# Side-chain changes in a minibinder against a four-helix bundle protein

The surface covered by the binder lay mainly on two helices and an adjoining loop of a four-helix bundle protein from the Bacteroidota/Chlorobiota group. It mixed nonpolar side chains with polar and basic ones.

Target sequence: MSDLRDRTKRFALNVVHFCKTLPDTAECRVIRDQLLRSATSVGANYRAACHARSRKDFIAKLALVEEEADESQFWLELLDELDIGASDAGTELRNEAHQLASMIVASKKTARKNR

Starting minibinder, 94 residues: DDEDDEDDEDDDDEEDDDEFQLFRRIAFIGGKITNAENNGNPTAEQLDKLEKELLDAKKWVKEHLPDNEDEMKDLLEEIDDQLKTVRKLKKKAQ

Co-folded model of the target and the binder:
Amino acid sequence: MSDLRDRTKRFALNVVHFCKTLPDTAECRVIRDQLLRSATSVGANYRAACHARSRKDFIAKLALVEEEADESQFWLELLDELDIGASDAGTELRNEAHQLASMIVASKKTARKNR
Amino acid sequence: DDEDDEDDEDDDDEEDDDEFQLFRRIAFIGGKITNAENNGNPTAEQLDKLEKELLDAKKWVKEHLPDNEDEMKDLLEEIDDQLKTVRKLKKKAQ
Repeated sequence: MSDLRDRTKRFALNVVHFCKTLPDTAECRVIRDQLLRSATSVGANYRAACHARSRKDFIAKLALVEEEADESQFWLELLDELDIGASDAGTELRNEAHQLASMIVASKKTARKNR
Repeated sequence: DDEDDEDDEDDDDEEDDDEFQLFRRIAFIGGKITNAENNGNPTAEQLDKLEKELLDAKKWVKEHLPDNEDEMKDLLEEIDDQLKTVRKLKKKAQ
């Protein structure tokens, strides 16, 4: 559905914008680079799931989305515990990553159930 | 405000299998239902749209798949389970 496709893309964009506000320190740079990779991968892999050509491929792409959303949560959690970045924006992104992962888990469960 | 377009999930070019398209749609609806449950504040409009999507899917299955195949039974069971959840959420929203 275009709703979730747009939502995962928007998540990736919002993470990019958040990362632009982070300080340019060594530890921040490492976490920022990891967060950017995982968050943009959420959007890219969801788009790949939308174009999957088999049940096996669809389930595999959903699993990648789940993993990257969960990883994004972890990097955002590290930034929060280090007091790096605007706390409200970081919390909103963590909540969104969690919600995206939960929706993907549900979709993956449904897809496996109907094999 | 966003017109874009969605060209998106327009899977008109998914010529592989209409059953696979439905399978994928049901899986994505499952994610939307979970989103509605987790947020705790789905609107009546959101829930009505989900119910309509499920009823349309159920109609398609009954019209296009043989009654006695295991795939039809599994799809109908999943659709009915999803409908039960959506209707429960609609009661809470009223």

Every structure and outcome here reflects a computational prediction of the interface, not a measurement. Each design was made from, and compared with, the best one so far, called the working design.

## 1. N35G

Following N35G, predicted binding to the target was enhanced. The starting binder had no reliable placement, whereas the variant docked with Gly35, in its first helix, grazing target Met103. Removing the side chain may have let this helix approach more closely. This became the working design.

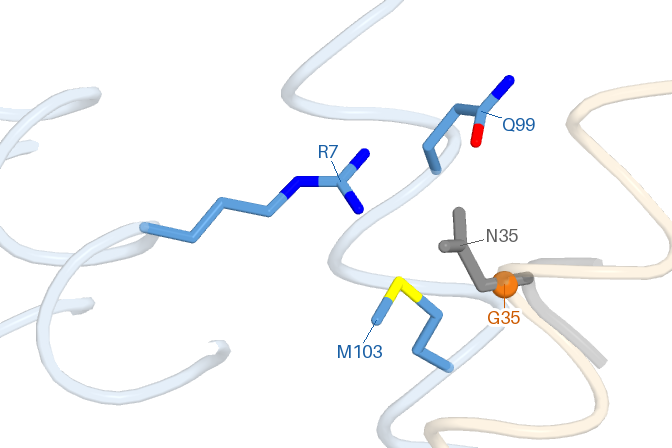
N35G near target Arg7, Gln99 and Met103, with the old side chain in gray, the new residue in orange and target residues in blue. Dashes in these pictures mark polar contacts in a single prediction; the text follows the consensus of the predictions, so the two can differ.

## 2. F20Y

Computed binding went down sharply with F20Y. Phe20, in the binder's first helix, had rested against the target's Ala52–Arg55 stretch and Phe58, but the tyrosine variant could not be placed with confidence. The added hydroxyl may have lacked room or a hydrogen-bond partner. The change was discarded.

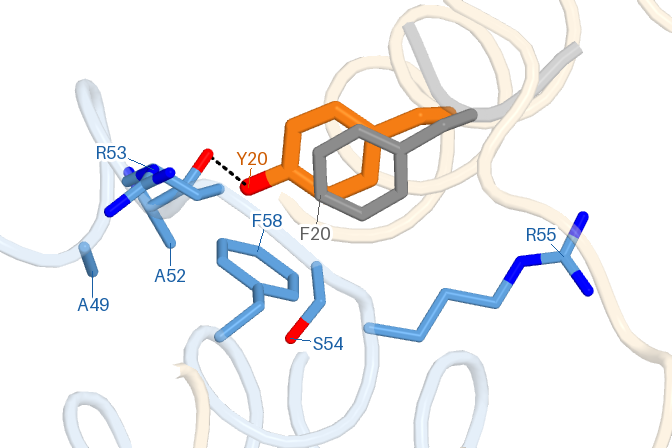
F20Y beside target Ala52 to Arg55 and Phe58.

## 3. R24H

Modeling suggested that R24H greatly loosened binding relative to the working design. Arg24, in the binder's first helix, had lain against target Phe58 and hydrogen-bonded to the backbone of Cys50 and Ala52, where a target helix ends. Histidine gave no dependable complex, perhaps because its short, rigid side chain could not reach those carbonyls. Arginine stayed.

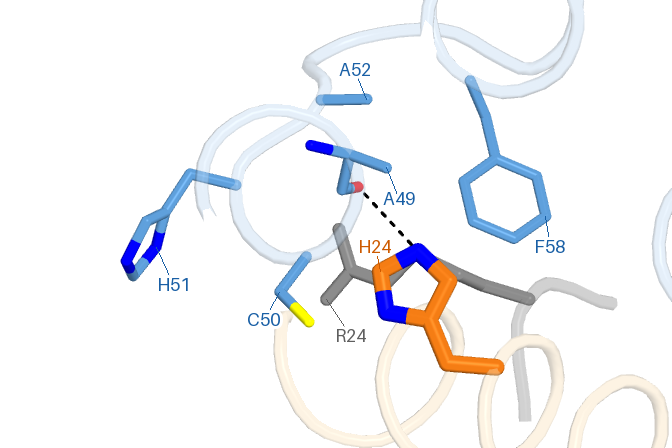
R24H with target Ala49 to Ala52 and Phe58.

## 4. F23Y/D74E/E78D

For F23Y/D74E/E78D, the prediction was reduced binding. Binder Phe23 had bridged two target helices, touching Arg55, Phe58, Ala111 and Asn114. In the binder's third helix, Asp74 had brushed target Asn114, while Glu78 had contacted target Thr110 and formed a salt bridge with Lys113. The variant's placement was uncertain, and no single change could be blamed. None was kept.

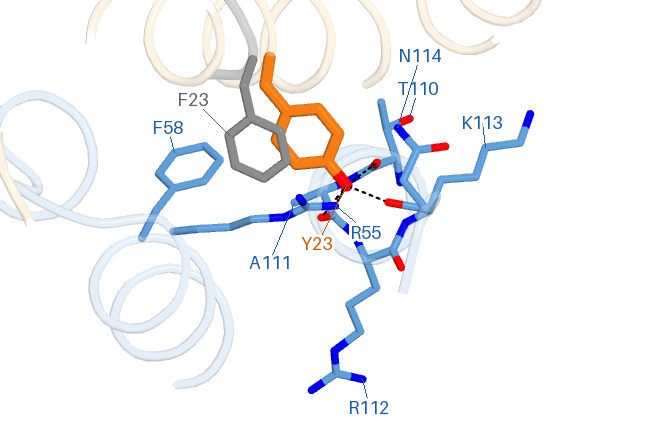
F23Y among target Arg55, Phe58, Ala111 and Asn114.

## 5. I26F

With I26F in place, predicted binding fell steeply. Ile26, in the binder's first helix, had only skimmed target Thr110, yet phenylalanine left no well-defined complex. That faint contact did not explain so large a loss, although the ring may have disturbed helix packing. Isoleucine was retained.

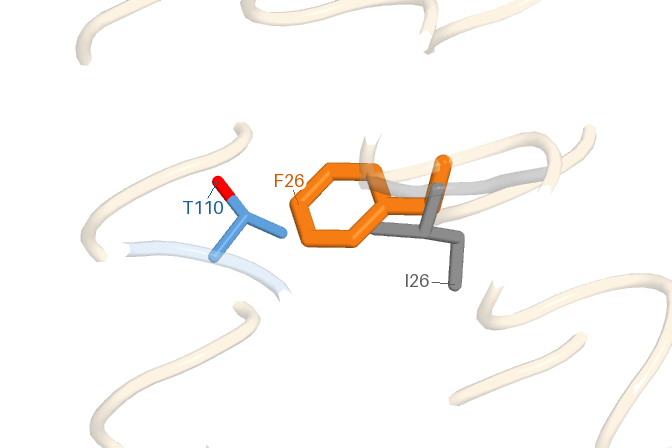
I26F next to target Thr110.

## 6. R24Q

Introducing R24Q kept the binder's expected affinity about the same. Gln24 still lay against target Phe58 and hydrogen-bonded to the backbone of Ala49 instead of Cys50 and Ala52. Elsewhere, binder Gln46 met target Met1. A flexible hydrogen-bond donor apparently sufficed at position 24, even without a charge. The working design remained as it was.

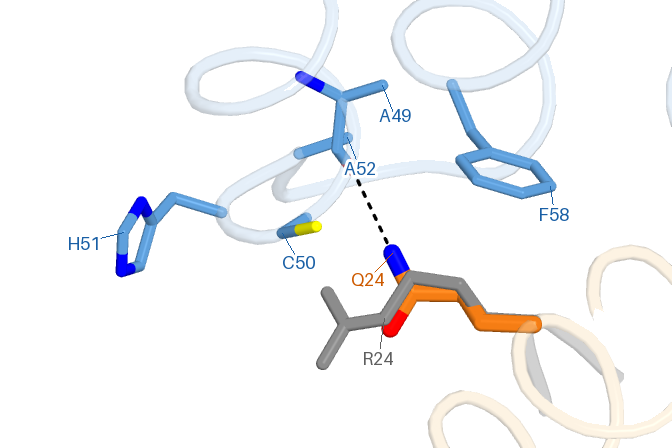
R24Q beside target Ala49, Cys50, Ala52 and Phe58.

## 7. E78V

Following E78V, modeled binding was essentially unaltered. Valine gave up the salt bridge to target Lys113 and made only glancing contact with it and Thr110. Binder Arg24 also lost its hydrogen bond to target Ala52. The salt bridge therefore seemed dispensable, as ion pairs near solvent often are. Valine was not adopted.

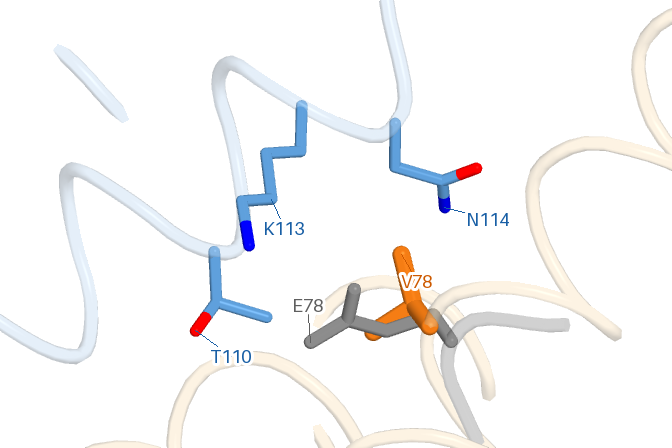
E78V facing target Thr110, Lys113 and Asn114.

## 8. Q82N

Predicted binding went down with Q82N. Gln82, in the binder's third helix, had made only marginal contact with target Thr110, but shortening it by a methylene left the docking uncertain. The contacts offered no clear reason, and glutamine stayed.

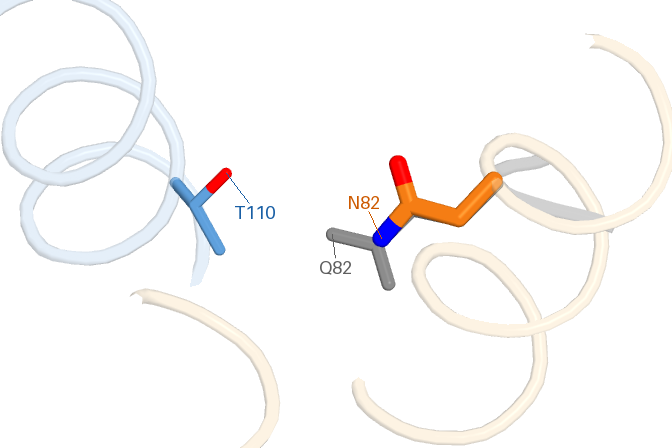
Q82N near target Thr110.

## 9. D4E

The modeled complex suggested that D4E did not appreciably change binding. Neither acid made a lasting target contact from the binder's N-terminal loop, consistent with a position outside the interface. Elsewhere, binder Lys32 gained contact with target Leu4, and binder Phe20 lost contact with target Phe58. The change was not carried forward.

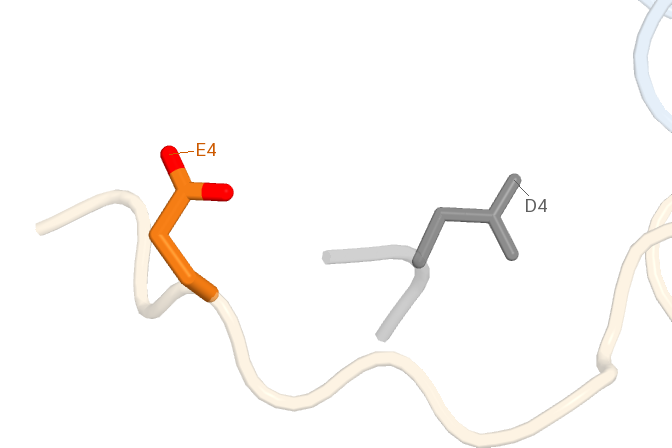
D4E, with the earlier binder superposed on the new pose and no target residue near enough to draw.

## 10. E78W

For E78W, the prediction was greatly reduced binding. Binder Glu78 had engaged target Thr110 and Lys113, whereas tryptophan yielded no trustworthy arrangement. Because valine had lost the salt bridge without penalty, the bulk of the indole was a likelier cause than the missing charge. Glutamate was retained.

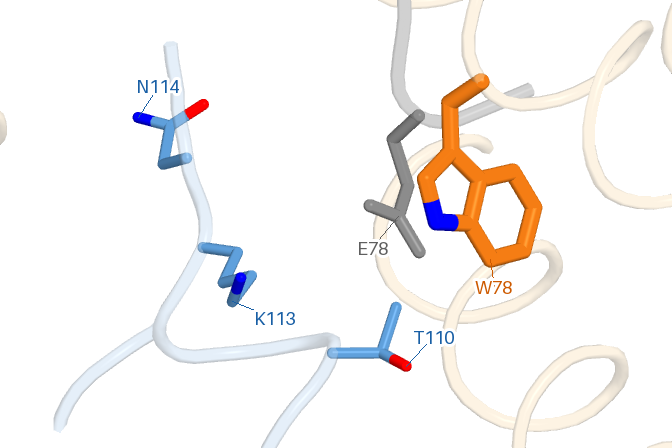
E78W with target Thr110, Lys113 and Asn114.

## 11. G31S

With G31S in place, computed binding fell. Gly31, in the binder's first helix, had hydrogen-bonded through its backbone to target Ser107, and the serine variant had no clear binding position. Glycine allows helices to pack very closely, so even a small side chain may have pushed them apart. Glycine stayed.

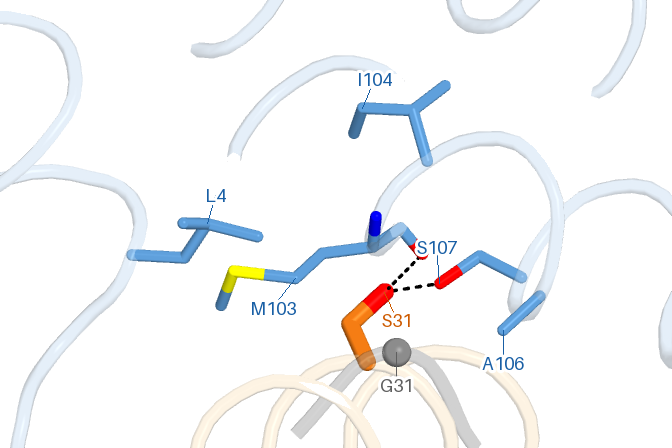
G31S opposite target Met103, Ala106 and Ser107.

## 12. A27L/K32M/E78Y

Introducing A27L/K32M/E78Y markedly lowered the predicted affinity. Binder Ala27 had nestled against target Phe58 and Ala111, with its backbone hydrogen-bonded to Ser107. Binder Lys32 had grazed target Met1 and Asp3, and binder Glu78 had paired with target Lys113. No convincing complex remained. Leucine could have crowded a tight site and tyrosine could have acted like tryptophan, but their effects were not separated. All three changes were dropped.

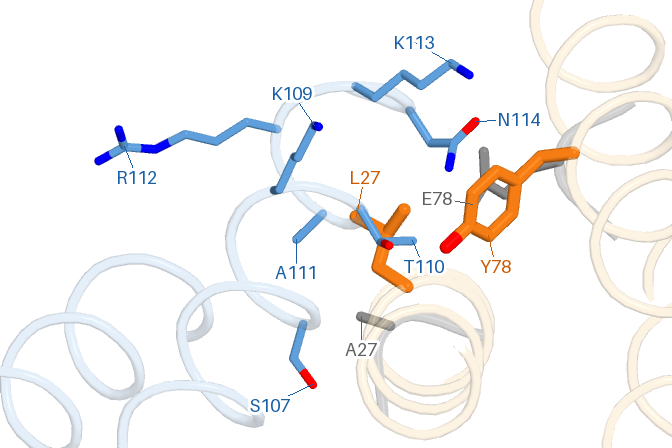
A27L and E78Y, superposed on the earlier design's pose, near target Ser107, Thr110, Ala111 and Lys113.

## 13. F20M

Following F20M, predicted binding was strongly enhanced. Binder Met20 touched target Arg53, Ser54, Arg55 and Phe58, as phenylalanine had, but no longer Ala52. Binder Glu14 gained packing and a salt bridge with target Arg53, and binder Phe23 reached target Arg115, while binder Thr34 lost contact with target Met103.

Flexible methionine may have followed the target loop better than either aromatic ring, letting nearby residues settle against the target. This became the working design.

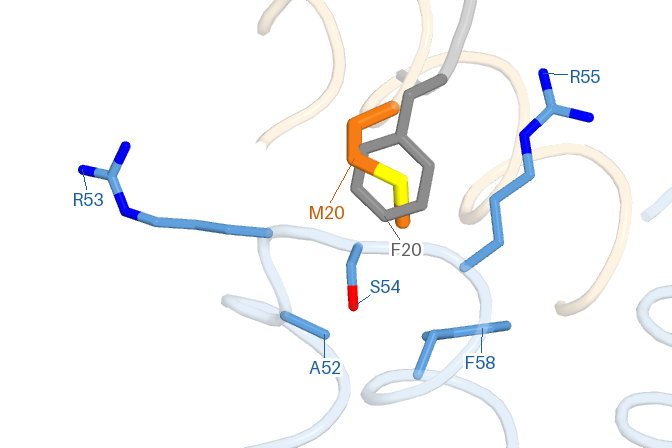
F20M against target Ala52 to Arg55 and Phe58.

## 14. R24K/G30A/Q46D

Computed binding went up with R24K/G30A/Q46D. Binder Lys24 preserved the hydrogen bonds to the target backbone at Cys50 and Ala52 and the contact with Phe58, though not the packing against Cys50. Binder Ala30 rested on target Thr110, where glycine had only skimmed Ala106 and Thr110. In the binder's second helix, Asp46 touched target Met1 and hydrogen-bonded to its backbone, whereas glutamine had made no steady contact.

Binder Thr34 regained target Met103, while binder Glu78 lost contact with target Asn114 and binder Asp81 lost its salt bridge to target Lys113. The added methyl and the new hydrogen bond were both plausible contributors, but neither was tested alone. All three changes entered the working design.

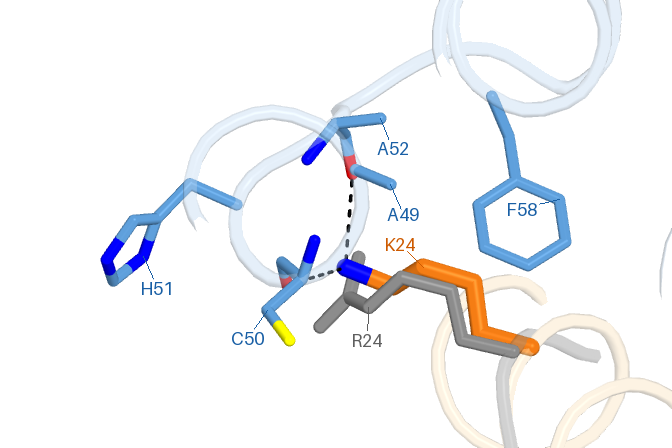
R24K beside target Cys50, Ala52 and Phe58.

## 15. E19V

The modeled complex suggested that E19V left binding about the same. At this position in the binder's first helix, both side chains merely brushed target Arg55, so the acid had probably contributed little. Binder Glu78 and Asp81 recovered their contacts with target Asn114 and Lys113, respectively, without evident benefit. The change was not kept.

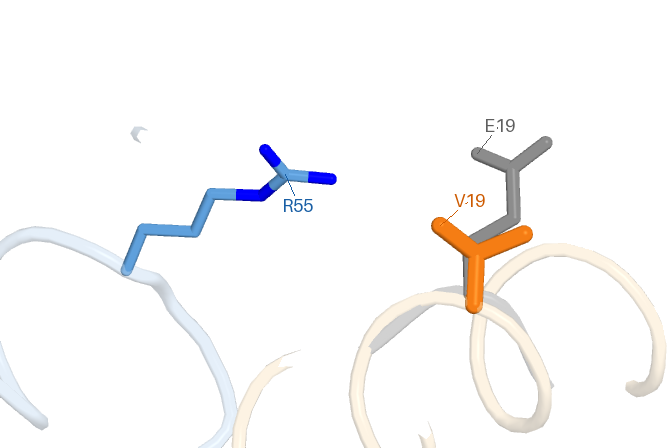
E19V near target Arg55.

## 16. F28L/T34K/E78D

For F28L/T34K/E78D, the prediction was little change in binding. Binder Leu28 kept phenylalanine's contacts with target Tyr46 and Phe58 but not Cys50, and binder Lys34 lay on target Met103 and Ala106, as threonine had. Binder Asp78 held the salt bridge to target Lys113, trading contact with Thr110 for a hydrogen bond to Asn114. Binder Ala27 gained target Thr110, while binder Met20 lost target Phe58. The changes may have been individually neutral or may have offset one another, and none was adopted.

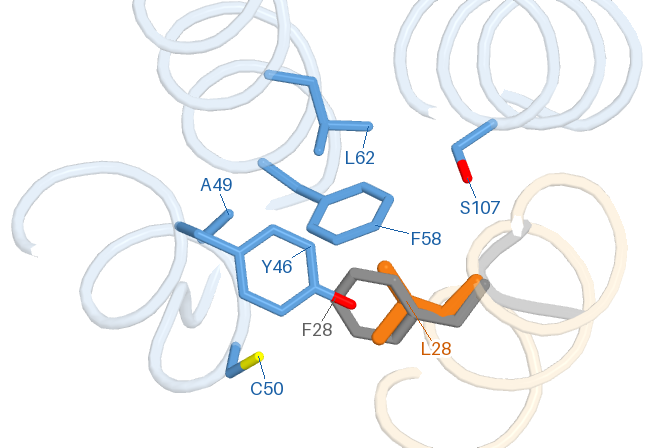
F28L among target Tyr46, Cys50, Phe58 and Leu62.

## The final design and what the target favored

Design 14 was the best overall. It carried F20M/R24K/G30A/N35G/Q46D, had a confidently modeled interface and was predicted to bind far better than the start.

Final sequence: DDEDDEDDEDDDDEEDDDEMQLFKRIAFIAGKITGAENNGNPTAEDLDKLEKELLDAKKWVKEHLPDNEDEMKDLLEEIDDQLKTVRKLKKKAQ

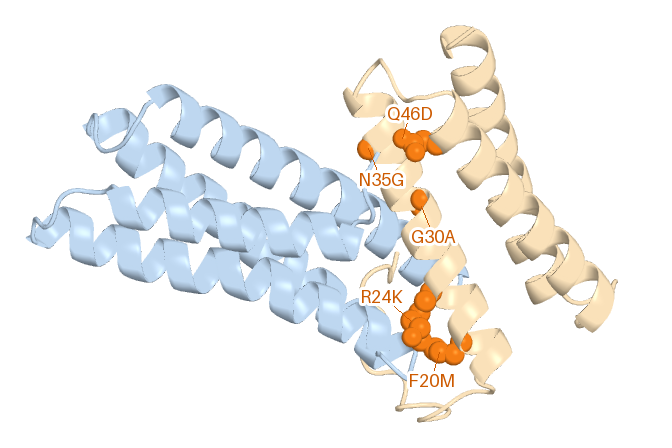
The final complex, with the target in pale blue, the binder in pale orange and side chains that differ from the start as orange spheres.

The predictions favored an interface carried by the binder's first helix, with nonpolar Met20, Phe23, Ala27 and Phe28 gathered around target Phe58. Position 20 did best with flexible methionine, and position 24 suited a flexible donor able to reach the target backbone. Small residues at binder positions 27, 30, 31 and 35 lined the target helix spanning Met103 to Ala111, although only the two glycines were supported by single changes.

Around this core, binder Glu14 paired with target Arg53, and binder Glu15 and Glu71 with target Arg55. Binder Asn38 hydrogen-bonded to target Gln99 and Ser102, and binder Asp46 to target Met1. At binder position 78, modest size appeared to matter more than charge.

In the binder, the predictions argued against tyrosine at 20, histidine at 24, phenylalanine at 26, serine at 31, asparagine at 35 or 82, and tryptophan at 78. Overall, they favored a closely fitting helix with adaptable side chains beside the target loop and no added aromatic bulk.